# Designing a minibinder against a ribosomal protein acetylating enzyme

The target is a ribosomal protein acetylating enzyme from Lactobacillales.

Target sequence: MSKYFHLPIGDGYSLVAAEITMAEDIFKLVDSNREHLRTFLDFVDASVDVTLQENYIKMKLQGSANGTDKLFFIASGDQLIGTIDLHAIHPTVKKAEIGYWVHTDYTKKGVTSKAVRALCQYAFDVLKLNKLTIMADVRNIGSNKVAQSCGFTLLGTRPQDIFIYEEFQDMNEYYLLKESFR

Starting binder: PPPLTLRELAKPYNRLLEIMIAVQEERRRRGGGSDSDDGDAGAVSARELENSPDFRELIRDLRKTFPDYTYEELQDTMLRRARQAERGFYRR

Folding the sequences together gives this model.
């Protein structure tokens, strides 16, 4: 019997709706992968104990109740291996942004693309959204390939759009319209 | 002065998240309408944080820890981190 209520996404992977009780497992997942994850995700440096993850999950569950967020974890069997979310859900314009990361051991296995496709289906069919956006650091080859492989269109590059580790970085903006999703 | 890093701000950042949670809870109890000017419904606004006594206390405490920074610089730093927490933890 599965440890979690989950949505299968293929090859033994699944999406799991976030719960506060998962905070320790997510903290340990981040802690085991700090150097890889921190390259493009500076929150890693603030994750000094489980409390950050507890508060983040709580904040996103409040967002879910308000219709602005949906936070999921990605699992392989019963093991949590990453995260994926919808955030900045706009109910009138019917748009949202997707964010994601996976542990380095699960990169280049197609799992992130499977998760993104499943989330797109949910966003379009259940949440009735019309447009989804992925923002990716231009240097993040993997994240950009995920967007491309899932059928997102590159809108353009936003110069100096984030400030991370005392440097400005350019961000690629990708979008996907419901009518273009297969 | 150089921007403060999240390693330097780890504990204050957790306090910020707790304040944001409390502000959202208070808005819900009052039957709150959206006060987002940019269409980002449900997000904790800069005005809501600036008006929070707990947020102002956080900034005053930061000034004690980081005396080379002005109140306004520390406030701006934490407001930017609040926006990032709402939108971009997982923005790659």
């Amino acid at each position: 019997m599965s440890k979690y209520f989950h949505l299968p996404i293929g090859d033994g992977y699944s999406l799991v709706a976030a719960e506060i009780t998962m905070a320790e497992d997510i903290f340990k997942l981040v802690d085991s992968n700090r150097e890889h994850l921190r390259t493009f995700l500076d929150f890693v440096d603030a994750s000094v104990d489980v409390t950050l993850q507890e508060n983040y999950i709580k904040m996103k569950l409040q967002g879910s109740a308000n219709g602005t967020d949906k936070l999921f974890f990605i699992a392989s069997g019963d093991q949590l291996i990453g995260t994926i979310d919808l955030h900045a859900i706009h109910p009138t314009v019917k748009k949202a942004e997707i964010g994601y990361w996976v542990h380095t051991d699960y990169t280049k296995k197609g799992v992130t693309s499977k998760a993104v496709r499943a989330l797109c289906q949910y966003a379009f069919d259940v949440l009735k959204l019309n447009k989804l956006t992925i923002m990716a650091d231009v240097r993040n080859i993997g994240s950009n390939k995920v967007a491309q492989s899932c059928g997102f269109t590159l809108l353009g590059t936003r110069p100096q759009d984030i400030f991370i580790y005392e440097e400005f970085q350019d961000m690629n903006e990708y979008y996907l319209l419901k009518e273009s999703f297969r | 002065p150089p921007p403060l890093t999240l390693r330097e701000l780890a504990k204050p950042y957790n306090r910020l998240l707790e304040i944001m949670i409390a502000v959202q809870e208070e808005r819900r109890r009052r039957g709150g309408g959206s006060d987002s000017d940019d269409g980002d419904a449900g997000a904790v606004s800069a005005r809501e944080l600036e008006n929070s006594p707990d947020f102002r206390e956080l900034i005053r405490d930061l000034r004690k820890t980081f005396p080379d920074y002005t109140y306004e610089e520390l406030q701006d730093t934490m407001l930017r981190r609040a926006r990032q927490a709402e939108r971009g933890f997982y923005r790659r």

Every structure and outcome here comes from computational prediction, not from experiment.

## Helix 1 and the patch around target D42

According to the structural model, the binder mutant L6M/R28A/R81Y leaves binding about the same. On helix 1, M6 keeps leucine's contacts with target D42 and A46 and adds D45, while A28 gives up a faint touch on target N66. On helix 4, Y81 loses arginine's salt bridge to target D42. Gains and losses may cancel, and the starting binder remains the parent sequence.

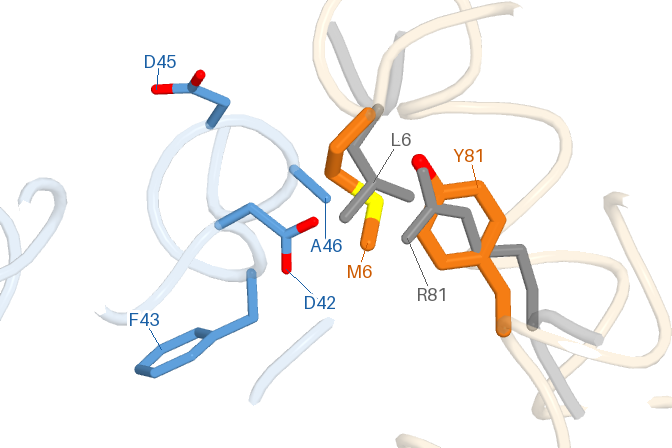
L6M and R81Y near target D42, F43, D45 and A46, with old side chains gray, new ones orange and target residues blue. In every panel, a dashed line is a polar contact in that particular model; only those that persist from model to model count as bonds in the text.

For L6N/I21E/Q24Y, the predicted consequence is a large loss in binding. The model cannot place this mutant reliably, so its contacts are unknown. In the parent, L6 lies against target D42 and A46, and I21 against target N55, K58, M59 and Q62. Making both polar plausibly spoils that packing, though Q24Y, at a marginal contact, may contribute.

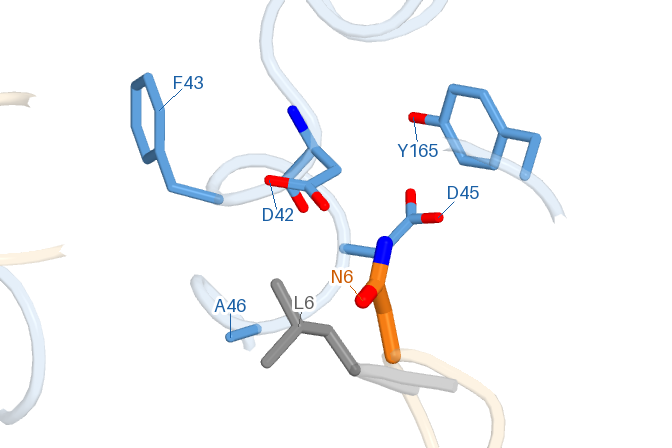
L6N, laid onto the parent's pose, near target D42, F43, D45, A46 and Y165.

Incorporating L6Y is expected to reduce affinity. The ring adds target F43 and D45 to leucine's contacts, but the salt bridges from R81 to target D42 and from R91 to target E97 disappear. Its bulk may shift the binder out of position.

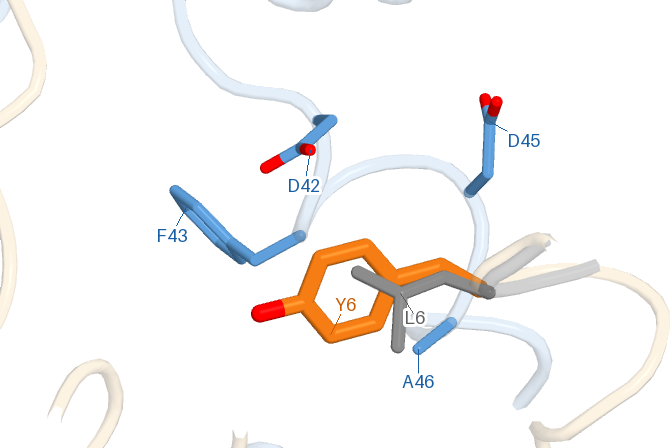
L6Y beside target D42, F43, D45 and A46.

## The C-terminal loop and position 7

In the model, G88S increases binding. Glycine makes no stable contact from this loop, whereas serine hydrogen bonds to target D85 and rests against H87. A small hydroxyl group seems well suited to that carboxylate, and S88 joins the parent sequence.

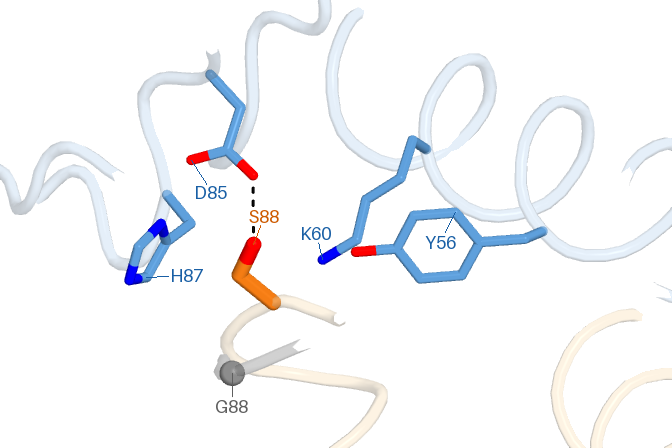
G88S with target Y56, K60, D85 and H87.

R7K makes little predicted difference to complex formation. On helix 1, arginine forms a salt bridge with target D45 but sits near the positive target R38. Lysine only grazes target D45, perhaps shedding attraction and repulsion together. The parent keeps R7.

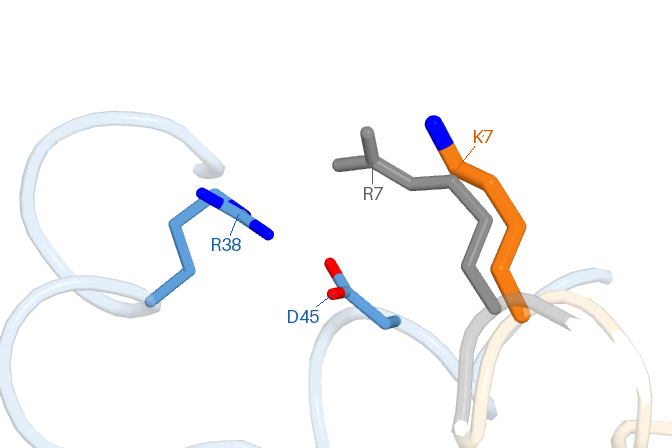
R7K near target R38 and D45.

Incorporating R92A is not expected to alter affinity much. The terminal residue trades contact with target Y100 and W101 for F40, stays against target L41 and keeps its backbone hydrogen bond to target D137. The long side chain looks dispensable, but this mutant is not adopted.

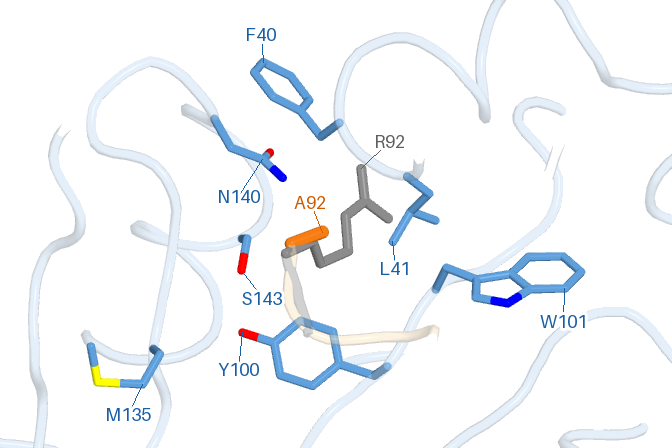
R92A among target F40, L41, Y100, W101 and N140.

According to the model, A41P/F89W/R92A increases binding, and it becomes the parent sequence. In a separate loop, P41 reaches target H90 and P91, where alanine only brushed target T68. W89 keeps phenylalanine's contacts with target F43, L52 and Y56 and extends to Q53. Since R92A alone is neutral, the benefit probably comes from the rigid proline, the larger ring or both.

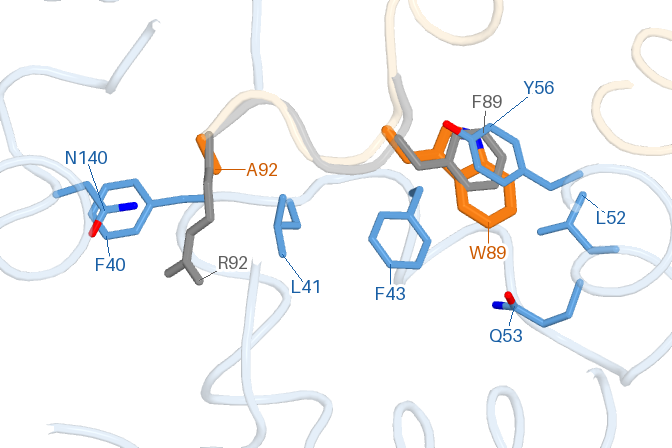
R92A and F89W with target F40, L41, F43, L52, Q53, Y56 and N140.

## Helices 1 and 4 and the flanking loops

The computed consequence of P3Q/Y13M/Q84N is a loss in binding. Q3 retains proline's contacts with target F163 and E166, and N84 loses only a faint touch on target D42. M13, however, gives up most of tyrosine's packing against target A46 and L52, making it the likeliest cause, though it is not tested alone.

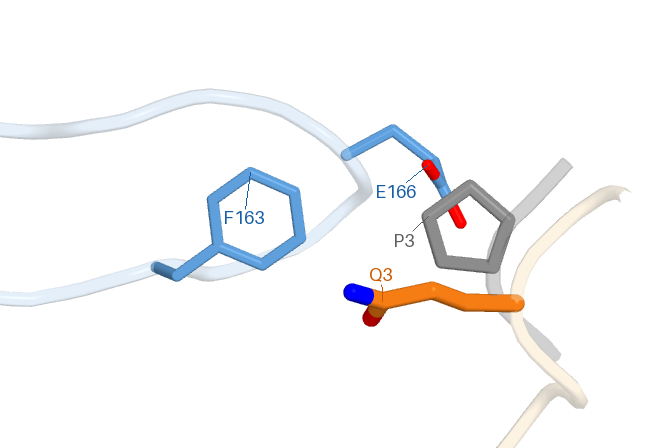
P3Q beside target F163 and E166.

Incorporating D40N is expected to leave affinity about the same. The neutral amide settles against target A88, which aspartate only skims, but neighboring binder P41 loses contact with target P91. The parent keeps D40.

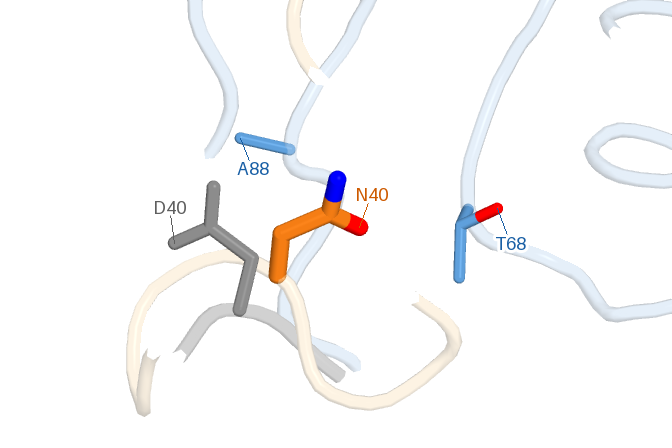
D40N near target T68 and A88.

The model has L6M/R28E/E86S increasing binding, and all three replacements enter the parent sequence. M6 again adds target D45. E28 hydrogen bonds to target N66, where arginine had no lasting contact, and S86 preserves the backbone bond to target K60. Binder E25 also gains a hydrogen bond to target Q62. These polar contacts may secure the far end of helix 1, but no single replacement can take the credit.

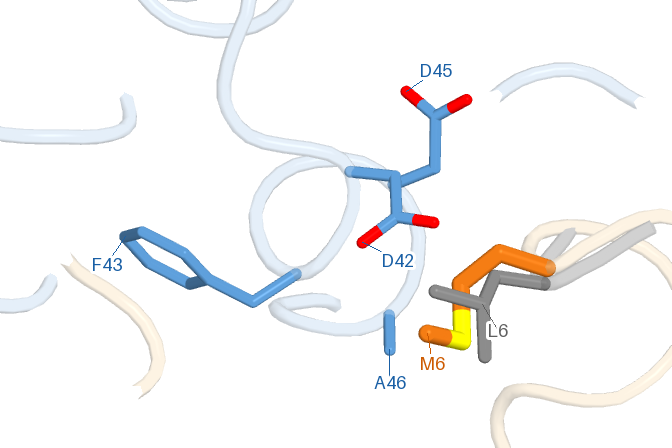
L6M against target D42, F43, D45 and A46.

For A10I, the prediction is essentially no difference in complex formation. Alanine touches target A46 and isoleucine touches V48 instead, so the extra bulk appears merely to exchange contacts. A10 stays.

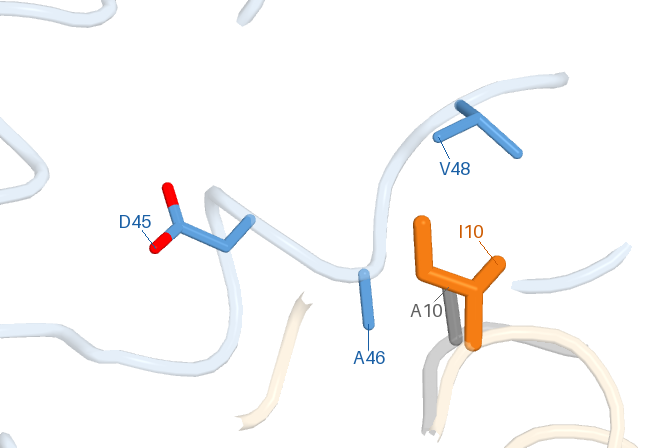
A10I near target D45, A46 and V48.

Incorporating E18H/Q24I/R87T is predicted to leave affinity much as it is. Position 18 still only brushes target N55, while I24 sits closer against target Q62 than glutamine does. T87 keeps the bond to target K60, which uses the binder's backbone and so need not depend on arginine. The parent is unchanged.

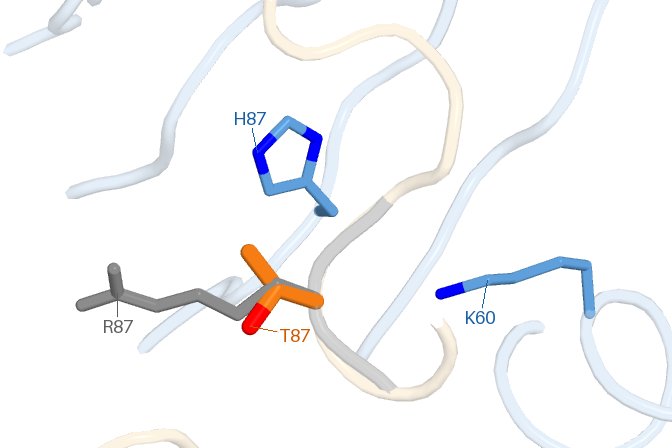
R87T with target K60 and H87.

## The middle of helix 1 and the binder's tail

According to the model, I21V/A85R/A92L sharply decreases binding. The shorter V21 loses target N55, and L92 leaves target F40 while reaching Y100 and S143. R85, like alanine, hardly engages the target, but brings positive charge near target K60, whose bond to binder S86 disappears. Repulsion or lost packing could be responsible. Size alone at position 92 is a weak explanation, since arginine is tolerated there.

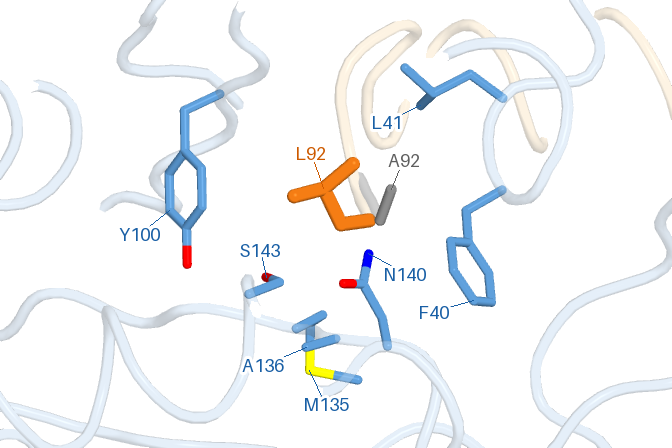
A92L among target F40, L41, Y100, N140 and S143.

L17Q brings a predicted loss in binding. Leucine lies against target L52, N55 and Y56. Glutamine hydrogen bonds to the backbone of target L52 and reaches M59 but leaves Y56, and binder M6 and Y13 both lose target A46. A new hydrogen bond apparently cannot replace nonpolar packing here.

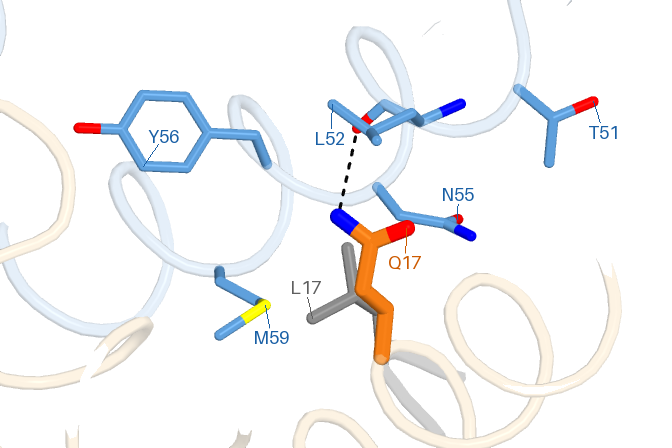
L17Q with target T51, L52, N55, Y56 and M59.

Incorporating P3R/P41A/W89Y is expected to reduce affinity greatly. R3 loses target F163, and A41 makes only glancing contacts where proline fitted against target A88, I89 and H90. Y89 keeps target F43 and Y56 but loses L52 and Q53. Packing thins at every replaced site, so the blame cannot be assigned to one.

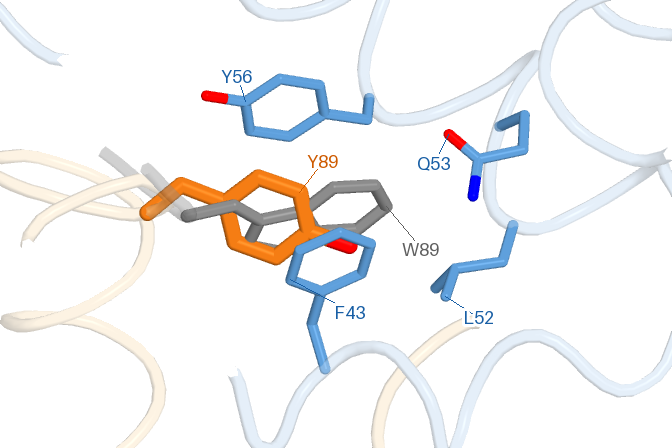
W89Y beside target F43, L52, Q53 and Y56.

## Polar positions along the helices

In the model, Q24R leaves binding about the same. Unlike the loosely engaged glutamine, arginine hydrogen bonds to the backbone of target M59 and leans on Q62. Binder E25 loses its bond to target Q62, however, which may offset that. Q24 stays.

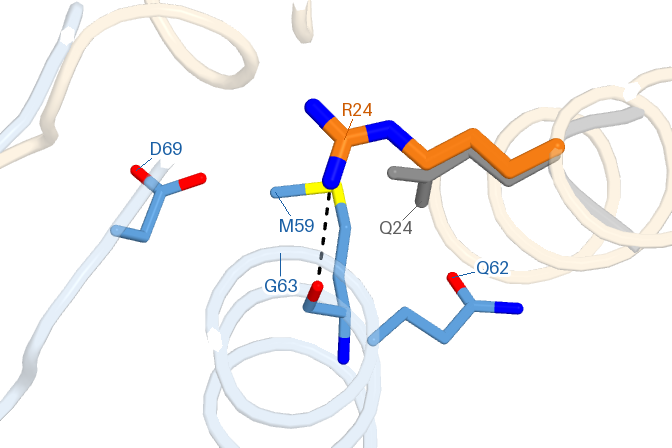
Q24R near target M59, Q62, G63 and D69.

For R7A/E28R/Q84F, the computed result is a loss in binding. A7 gives up the salt bridge to target D45, R28 the hydrogen bond to target N66, and F84 the bond to the backbone of target F163. Since R7K loses the same bridge without apparent cost, positions 28 and 84 are the stronger suspects.

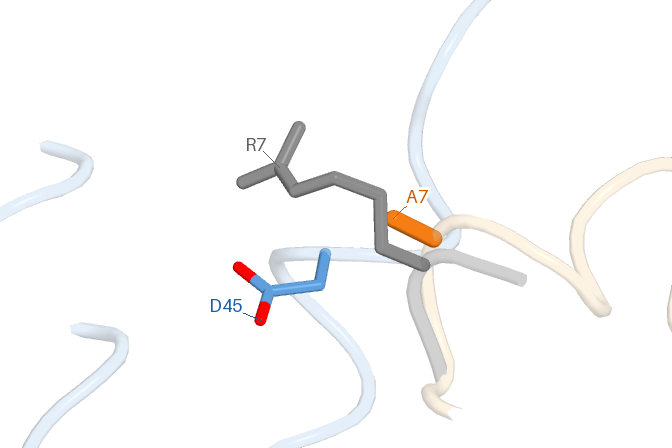
R7A beside target D45.

Incorporating E18N is not expected to alter affinity appreciably. Asparagine hydrogen bonds to target N55, which glutamate only grazes. The contacts do not explain why this brings no benefit, and E18 stays.

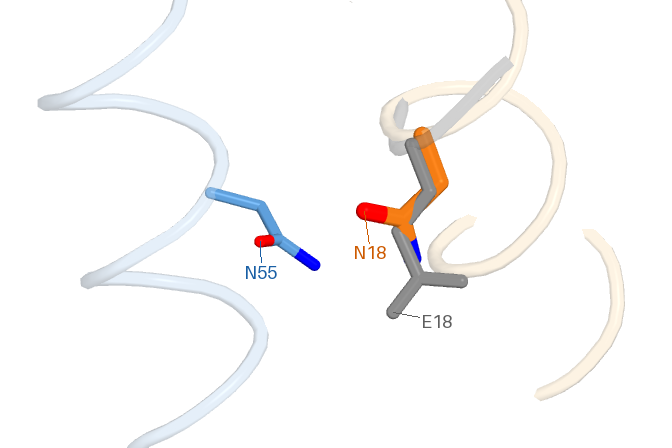
E18N beside target N55.

## The whole interface

The best design carries L6M, R28E, A41P, E86S, G88S, F89W and R92A. It is predicted to bind far better than the starting binder, with a confidently modelled interface.

Final binder: PPPLTMRELAKPYNRLLEIMIAVQEERERRGGGSDSDDGDPGAVSARELENSPDFRELIRDLRKTFPDYTYEELQDTMLRRARQASRSWYRA

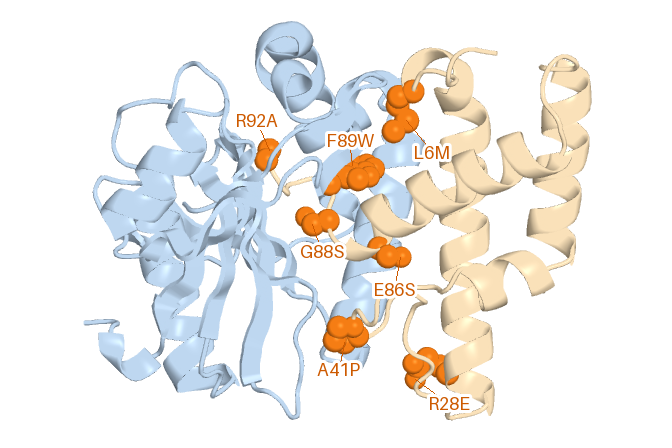
The final complex, with the target pale blue, the binder pale orange and side chains that differ from the start as orange spheres.

The predictions favor an aromatic C-terminal loop, with W89 against target F43, L52, Q53 and Y56, and Y90, which is never varied, reaching target Y100 and W101. Beside them, serine at 88 pairs with target D85, the one gain traced to a single replacement. R91 bridges to target E97, and alanine suffices at 92.

Along helix 1, they favor leucine or methionine at 6 and leucine at 17. Evidence from combined replacements also supports an aromatic Y13, a nonpolar I21, glutamate at 28 facing target N66, and proline in the loop at 41. Positions 7, 10, 18 and 24 each accept an alternative with little predicted change.

The predictions argue against tyrosine at 6, glutamine at 17 and combinations that thin the packing at 13, 21, 41 or 89. An added hydrogen bond is not enough in itself, particularly when it displaces a nonpolar contact.